The binder studied here, a nanobody, covers a surface of an Actinomycetes thioesterase domain-containing protein made of an extended strand, its flanking loops and parts of two helices. All structures and binding outcomes below are computational estimates, and none has been measured.

Target sequence: MTQNIMDAARINLVSVSPTEASATMPVEGNTQPFGVLHGGATALLLETVGSYAAHAHAQLSGCVAVGTELSVSHLRSVRKGTVHAFAQAQHTGKSSAVYVITVRDDTERIIATGRLTCRILEAPAQS

Starting nanobody sequence: EVQLVESGGGVVQPGGSLRLSCAASGSTFSPHLAAWYRQAPGKQRELVALIFSDGIPDSADSVKGRFTISRVNAKDTVYLQMNSLRPEDTALYYCYMEFLDGSRFLEYWGQGTLVTVSS

In silico complex, binder last:
């Protein structure tokens, strides 16, 4: 079993589909040295939830999805609790998919927003 | 431990219908994805139909309009309705389910149920 960064960050998938996906991540263990959720950890969460939605979309045609661009705007800091990411499809095509992702804290305030662009590629028979 | 048990396979004439069932045991959660795959002799296993927890079914192009996957939200059971069967649909049909576990998918396969369409 290969360890991965999503396990290290303790990202928990809540739902996954071609049109929507959601996940949570604790702030504890993902902070930068001054005790605020690391912006890179938040970006990891956005990439992860968007990538799982894109993968679900690719499964419909036996393909794989590869992230090609991630943009993130960090809007509020958070020091404790859990952050909640929600990805919603903006475009799901044969060769590309685009997801908009919003991350909220436990009080439902938006702490980050972004988008993930993916390319949809032919998969080997064993994907 | 989750176990998937398929049923409903058999021998039918071309143009006939069959309904396959897949029951999951040992799970306290519904799968986020359920699917049917098939493997004909000498061929690779191929996706036939899938359905995510949103309930929207999708079928492979080769069976679109003839095969429909469905699931009942209150049960861990998934069906494949196969209509207008053709000899090329002859294959071993496998149930497949994915469950969410943290950042991972837990994948389960059934043993398969044989469908034979004889001309």
């Amino acid at each position: 079993m290969t360890q991965n960064i999503m396990d290290a960050a303790r990202i928990n998938l809540v739902s996954v589909s071609p049109t929507e996906a959601s996940a949570t991540m604790p702030v504890e263990g993902n902070t930068q040295p001054f005790g605020v959720l690391h912006g890179g950890a938040t970006a990891l969460l956005l990439e992860t939830v968007g990538s799982y939605a894109a993968h679900a979309h690719a499964q419909l045609s036996g393909c794989v999805a590869v992230g090609t661009e991630l943009s993130v705007s960090h809007l509020r800091s958070v020091r404790k609790g859990t952050v909640h990411a929600f990805a919603q499809a903006q475009h799901t095509g044969k060769s590309s998919a685009v997801y908009v992702i919003t991350v909220r804290d436990d009080t439902e305030r938006i702490i980050a927003t972004g988008r993930l662009t993916c390319r949809i590629l032919e998969a080997p028979a064993q994907s | 431990e989750v176990q998937l048990v398929e049923s409903g396979g058999g021998v039918v004439q071309p143009g006939g219908s069959l309904r396959l069932s897949c029951a999951a045991s040992g799970s306290t959660f519904s799968p986020h994805l359920a699917a049917w795959y098939r493997q004909a002799p000498g061929k690779q296993r191929e996706l036939v139909a899938l359905i995510f927890s949103d309930g929207i079914p999708d079928s492979a192009d080769s069976v679109k309009g003839r095969f429909t996957i469905s699931r009942v939200n209150a049960k861990d059971t998934v069906y494949l309705q196969m209509n207008s069967l053709r000899p090329e649909d002859t294959a071993l049909y496998y149930c497949y389910m994915e469950f969410l576990d943290g950042s991972r998918f837990l994948e389960y396969w059934g043993q398969g149920t044989l469908v034979t369409v004889s001309s």

Residues are numbered sequentially along each chain, without an antibody numbering scheme. Every change is made in the binder, and each mutant is built from and compared with the current lead, initially the starting nanobody.

What happens when L33T in CDR1 is combined with E98K and G102A in CDR3?

Prediction: The mutant ranks far lower, with no reliable binding pose. In the current lead, binder Leu33 and Glu98 only graze target Gln59, while Gly102 hydrogen-bonds to target Leu13, backbone to backbone. This mutant alone cannot show which change is responsible.

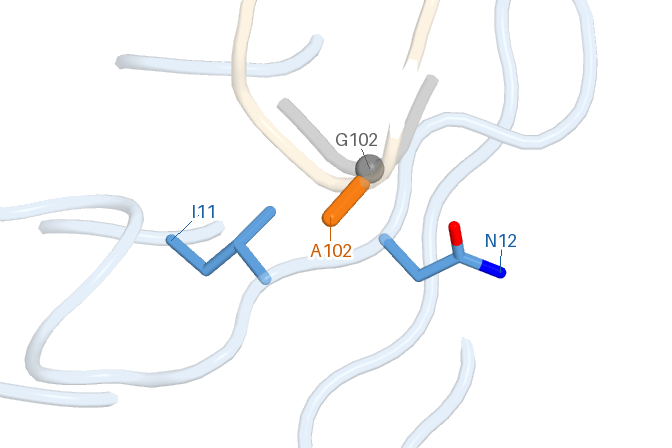
G102A is shown near target Ile11 and Asn12, with the old side chain in gray, the new one in orange and target residues in blue. The close-ups each come from a single predicted structure, whose polar contacts are dashed; some don't hold up in repeat predictions, and the text doesn't count them.

How does D54V in CDR2 compare with the current lead?

Prediction: It ranks about the same and is not kept. Binder Asp54 brushes target Ser17, Pro18 and Thr19, and valine brushes Ser17 and Glu20. Binder Arg104 also loses its hydrogen bond to the target Thr2 backbone. Position 54 seems too loosely engaged here for its charge to matter.

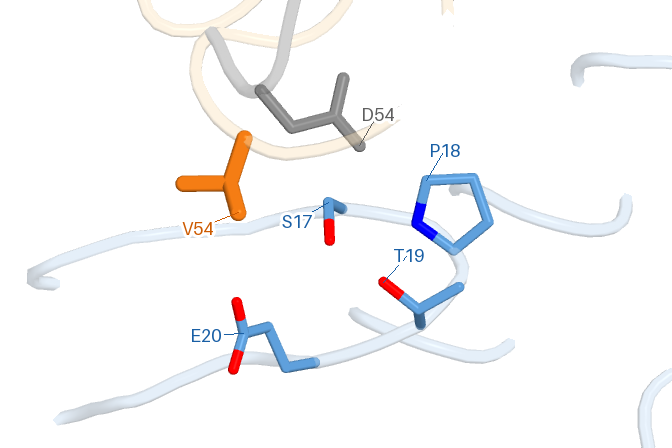
D54V is shown with target Ser17, Pro18, Thr19 and Glu20.

What is the effect of R104L in CDR3?

Prediction: The modelled interface deteriorates sharply, leaving no dependable pose. Binder Arg104 forms a salt bridge with target Asp7 and a hydrogen bond to the Thr2 backbone. A leucine side chain can supply neither, which suggests that this acidic spot needs a polar partner.

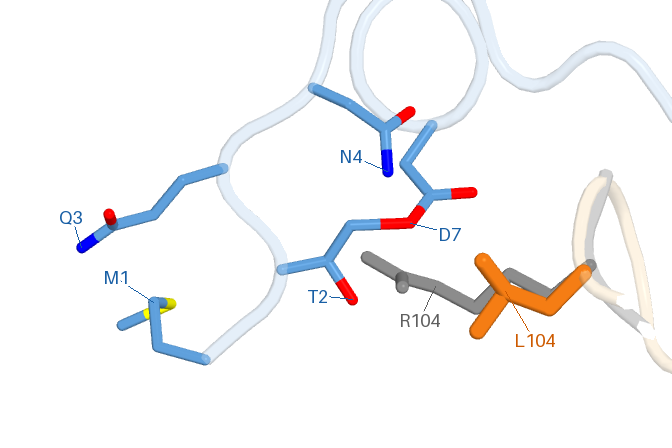
R104L is shown with target Thr2, Asn4 and Asp7.

How does a mutant with L50Y in CDR2 plus L100H and S103L in CDR3 fare?

Prediction: It comes out far behind and cannot be placed with confidence. In the current lead, binder Leu50 rests against target Gln59 and Leu60, Leu100 against Leu13 and Ser15, and Ser103 hydrogen-bonds to Asp7 and, through its backbone, to Tyr52. Losing the serine hydroxyl could hurt, as could polar rings at the leucine positions, but the effects cannot be separated.

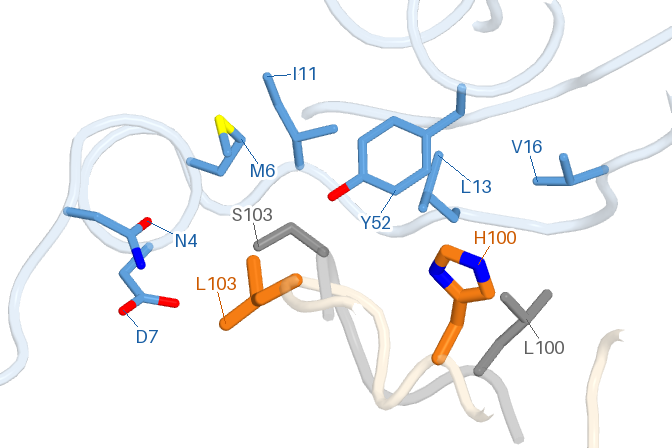
S103L and L100H are shown with target Met6, Asp7, Leu13 and Tyr52.

What does E98K do on its own?

Prediction: This change is expected to reduce affinity greatly, and no reliable pose emerges. Binder Glu98 only grazes target Gln59, so its contacts do not explain the result. Charge reversal might disturb the support for CDR3. It could by itself account for the earlier result with L33T and G102A, leaving those changes unjudged.

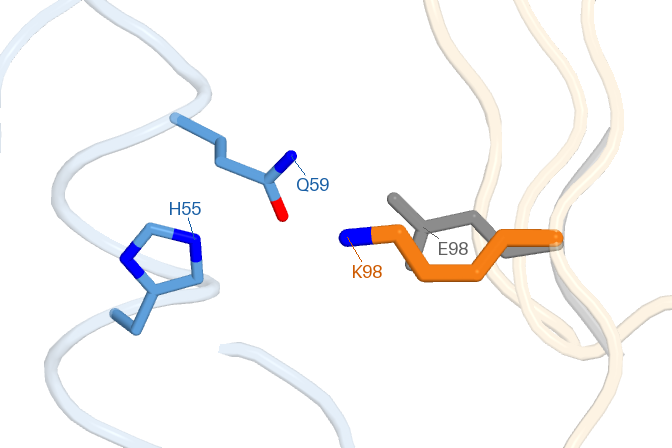
E98K is shown with target His55 and Gln59.

Where does the combination of F52L in CDR2 with R104Y and F105Y in CDR3 rank?

Prediction: It ranks far lower, with no convincing pose. In the current lead, binder Phe52 lies against target Ser17, Pro18 and Ala56, Arg104 pairs with Asp7, and Phe105 meets Tyr52. The mutant removes an aromatic ring, a charge and the purely nonpolar character of position 105 together, so the cause is unresolved.

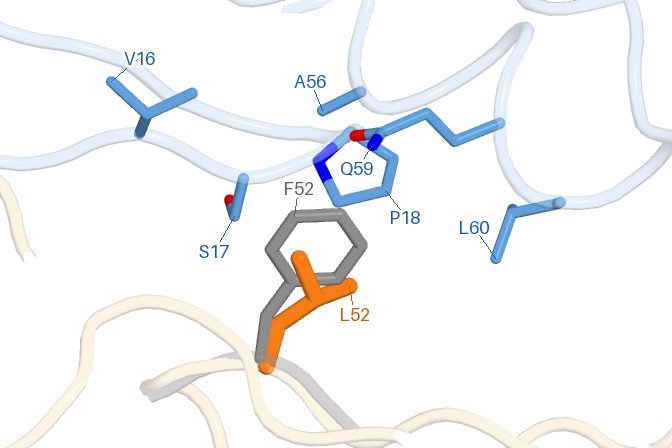
F52L, with the mutant overlaid on the earlier design's pose, is shown near target Ser17, Pro18 and Ala56.

What follows from pairing F52W and D58G in CDR2?

Prediction: The ranking is essentially unchanged, and the current lead stays. Binder Trp52 covers target Ser17, Pro18 and Ala56 as phenylalanine does, so a larger ring appears to fit. Gly58 keeps only a trace of the aspartate's contact with target Leu60. Elsewhere, binder Phe105 gains target Leu13, while Leu50 loses Gln59 and Arg104 loses its bond to Thr2.

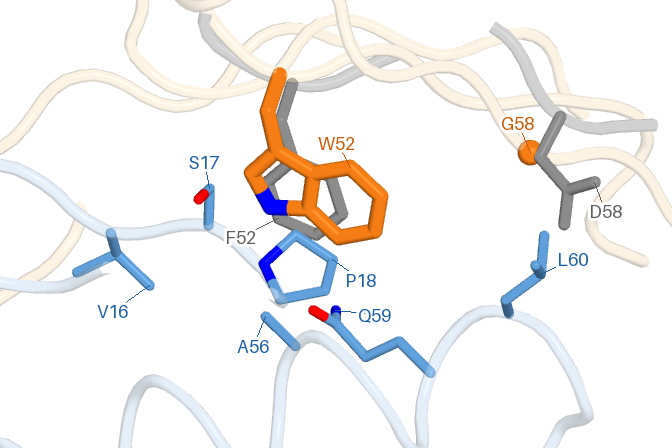
F52W and D58G are shown with target Ser17, Pro18, Ala56 and Leu60.

How does H32F in CDR1 affect the interface?

Prediction: It is predicted to diminish binding severely, with no trustworthy pose. Binder His32 sits against target Val16. Phenylalanine might seem a natural partner for valine, so that contact does not explain the loss. The site may depend on histidine's smaller size or polar nitrogens.

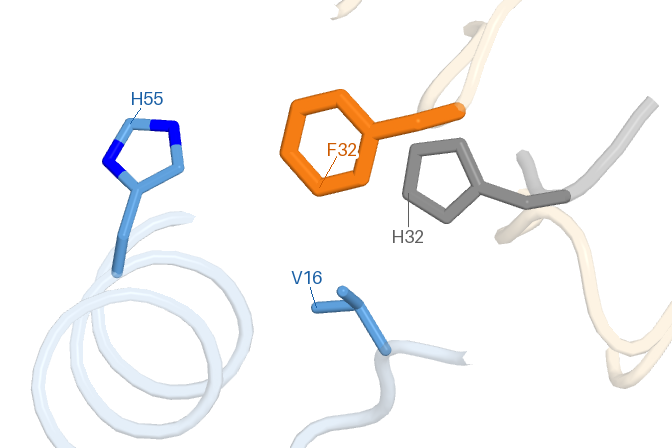
H32F is shown with target Val16 and His55.

What results from D58S in CDR2 together with G102Q and R104Y in CDR3?

Prediction: The mutant ranks lower. Binder Tyr104 touches and hydrogen-bonds to target Asp7, but lacks arginine's salt bridge and bond to Thr2. Gln102 preserves the backbone bond to target Leu13. Binder Ser58 only skims target Leu60, and Leu50 loses Gln59. The missing charge pair is a plausible cause, though it is not isolated.

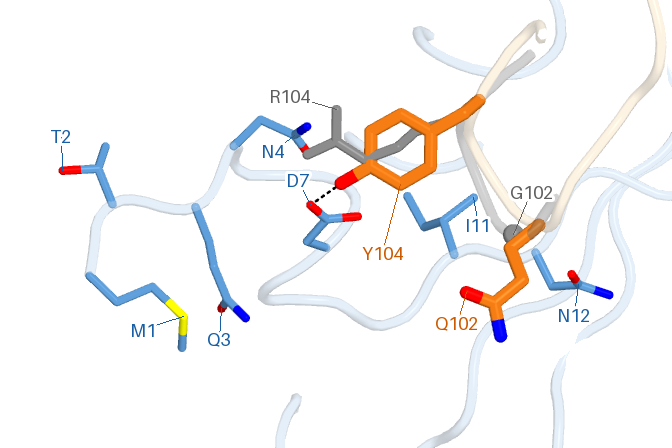
R104Y and G102Q are shown with target Thr2, Asp7, Ile11 and Asn12.

How do L50W and F52L in CDR2 perform alongside F105D in CDR3?

Prediction: The modelled interface deteriorates drastically, and the pose becomes uncertain. Tryptophan adds bulk where binder Leu50 meets target Gln59 and Leu60, leucine replaces the ring over Pro18 and Ala56, and aspartate puts a charge where binder Phe105 meets target Tyr52. Both mutants containing F52L fare badly, but both also alter position 105.

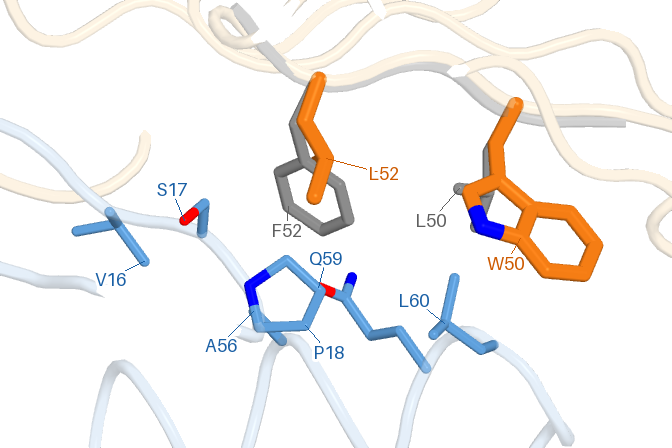
F52L and L50W, with the mutant overlaid on the earlier design's pose, are shown near target Pro18, Ala56, Gln59 and Leu60.

What happens with I56S in CDR2 and L100P in CDR3?

Prediction: The pair comes out ahead and becomes the current lead. Binder Ser56 nestles against target Pro18 and Leu60, where isoleucine has no consistent contact. Pro100 touches target Leu13 and Val14 in place of Leu13 and Ser15, and may stiffen its loop. Binder Phe52 takes over Gln59 and Leu60 from Leu50, and Asp54 gains a hydrogen bond to the target Thr19 backbone. CDR2 appears to settle differently, though neither change can be credited alone.

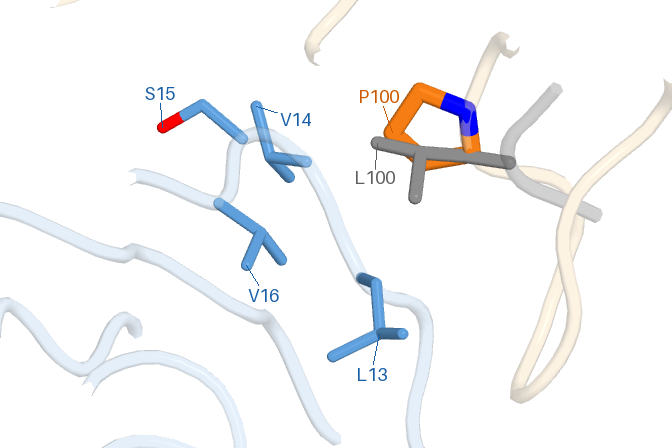
L100P is shown with target Leu13, Val14, Ser15 and Val16.

What does D58R in CDR2 do to the ranking?

Prediction: The mutant ranks higher, and the change is carried forward. Binder Arg58 keeps the aspartate's contact with target Leu60 and adds a hydrogen bond to the Gln59 backbone. Its long side chain can donate to a carbonyl near the helix end, which probably outweighs the loss of a bond between binder Asp54 and target Ser17.

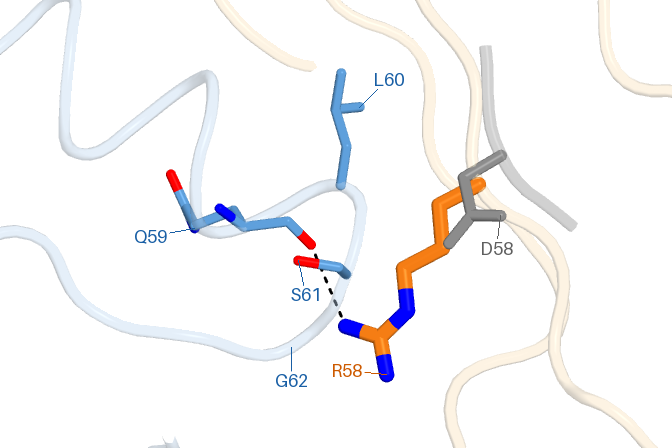
D58R is shown with target Gln59, Leu60, Ser61 and Gly62.

How does D54Y in CDR2 with P100A in CDR3 compare?

Prediction: This mutant falls far behind, with no reliable pose. In the current lead, binder Asp54 lies along target Ser17, Pro18 and Thr19, hydrogen-bonding to both the side chain and backbone of Thr19, and Pro100 touches Leu13. Tyrosine may be too bulky for that loop, and alanine gives up proline's rigidity. Either could matter.

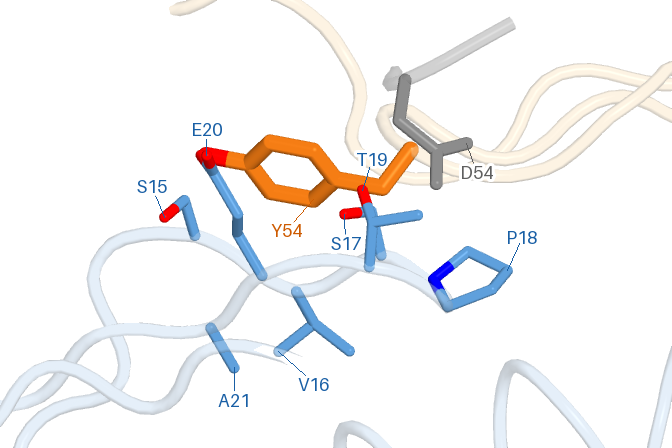
D54Y, with the mutant overlaid on the earlier design's pose, is shown near target Ser17, Pro18 and Thr19.

What is expected of G102R in CDR3?

Prediction: It comes out about level and is not adopted. Binder Arg102 makes the same backbone bond to target Leu13 as glycine, and His32 gains a hydrogen bond to the target Val16 backbone. As with glutamine earlier, the pairing survives a long side chain, suggesting that position 102 works mainly through its backbone.

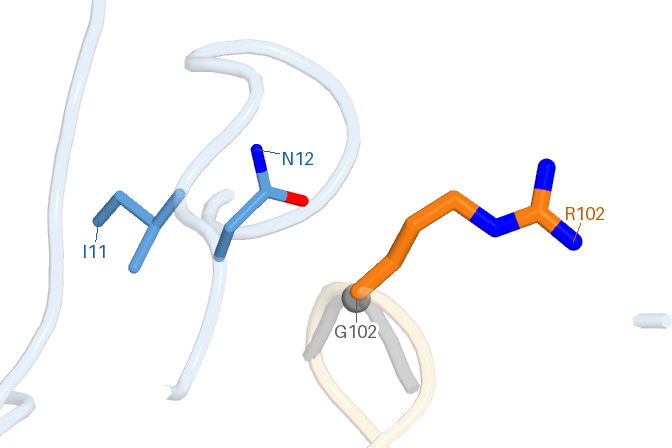
G102R is shown with target Ile11 and Asn12.

What do F29S in CDR1, P57E in CDR2 and D101F in CDR3 do together?

Prediction: They are expected to enhance affinity, and all three enter the current lead. Binder positions 29 and 101 have no consistent target contact before or after, and position 57 still only grazes target Leu60. Elsewhere, binder Asp54 regains its bond to target Ser17 while losing contact with Pro18, and Ser103 gains a backbone-to-backbone bond with Ile11. The benefit may come indirectly from loop shape, with no single change identifiable as its source.

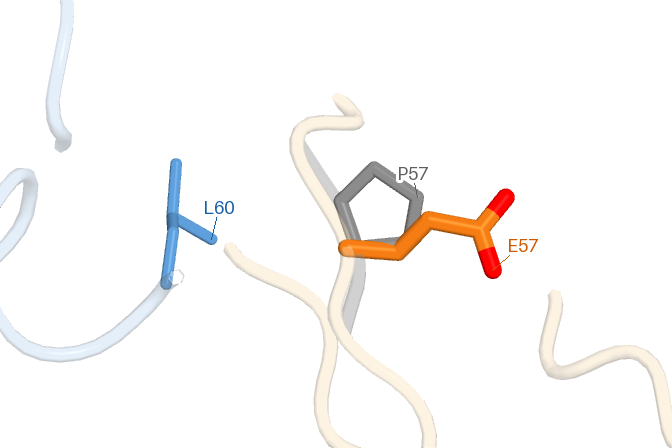
P57E is shown with target Leu60.

What is the outcome of P100W and F105S, both in CDR3?

Prediction: The mutant ranks far lower. In the current lead, binder Phe105 covers target Leu13, Val16 and Tyr52, whereas serine makes no lasting contact. Trp100 spreads onto those same residues, beyond proline's contact with Leu13, and binder His32 loses Val16. Covering this hydrophobic patch from position 100 apparently cannot replace the original arrangement.

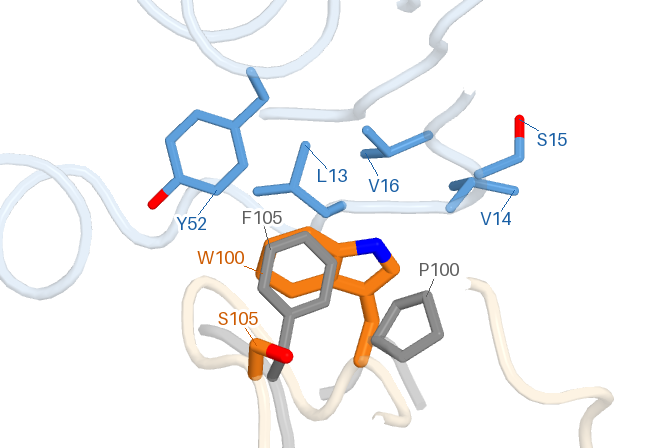
P100W and F105S are shown with target Leu13, Val16 and Tyr52.

How does S56I in CDR2 combined with F105L in CDR3 fare?

Prediction: The combination is predicted to diminish binding. Binder Leu105 retains target Leu13 and Tyr52 but no longer reaches Val16. Ile56 touches target Pro18 and Leu60 as serine does. Binder Asp54 loses its packing and backbone hydrogen bond with target Thr19, although Arg58 gains a bond to the Leu60 backbone. Thinner coverage of the patch, a displaced CDR2 or both may be responsible.

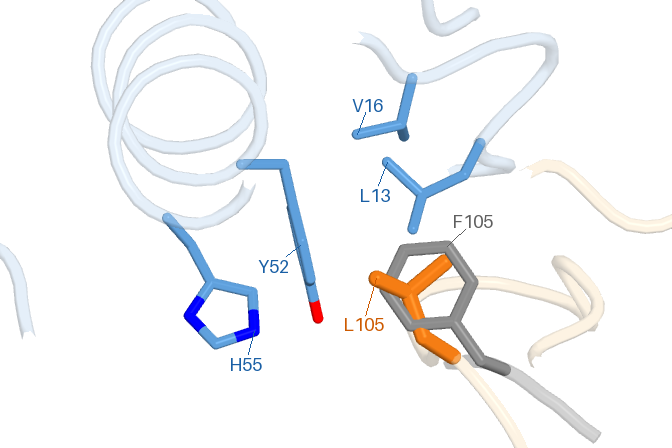
F105L is shown with target Leu13, Val16, Tyr52 and His55.

Where does D54I in CDR2 stand against the current lead?

Prediction: It comes out behind. Binder Ile54 lies against target Ser17, Pro18 and Thr19 but cannot make the aspartate's hydrogen bonds to Ser17 and Thr19, and binder Phe52 loses Ser17. The similar D54V is neutral in the starting design, so aspartate seems to matter only once the loop is positioned to form those bonds.

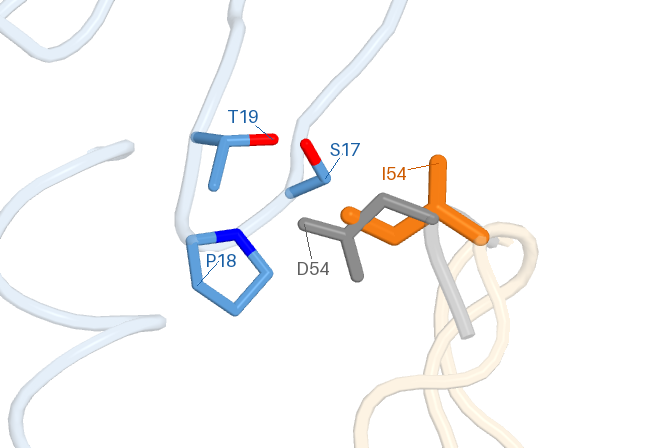
D54I is shown with target Ser17, Pro18 and Thr19.

The best design overall carries F29S, I56S, P57E, D58R, L100P and D101F. It ranks far higher than the starting nanobody, and its interface is predicted with confidence.

Final nanobody sequence: EVQLVESGGGVVQPGGSLRLSCAASGSTSSPHLAAWYRQAPGKQRELVALIFSDGSERSADSVKGRFTISRVNAKDTVYLQMNSLRPEDTALYYCYMEFPFGSRFLEYWGQGTLVTVSS

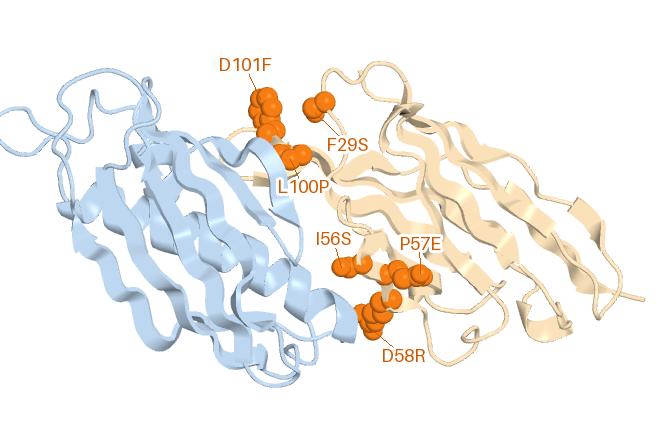
The whole final complex is shown with the target in pale blue, the binder in pale orange and side chains that differ from the start as orange spheres.

Against this target, the predictions favor a CDR3 that combines polar anchoring with hydrophobic cover. Binder Arg104 supplies a positive charge for target Asp7, and the small, polar Ser103 bonds to Asp7, Ile11 and Tyr52 while touching Met6. Position 102 bonds through its backbone to target Asn12 and Leu13 and tolerates arginine as well as glycine. The patch of target Leu13, Val16 and Tyr52 appears best served by phenylalanine at binder position 105, flanked by the compact Pro100 and His32.

In CDR2, the predictions favor an aromatic ring at position 52 over target Pro18, Ala56 and Leu60, with aspartate at 54 to accept hydrogen bonds from target Ser17 and Thr19. A small serine at 56 accompanies the better designs, and arginine at 58 reaches the target Gln59 backbone.

The clearest changes to avoid, each unfavorable alone in the predictions, are leucine at 104, lysine at 98, phenylalanine at 32 and, once its hydrogen bonds are established, isoleucine at 54. Replacing Phe105, shrinking Phe52 and enlarging Leu50 also look risky, though that evidence comes only from combined changes.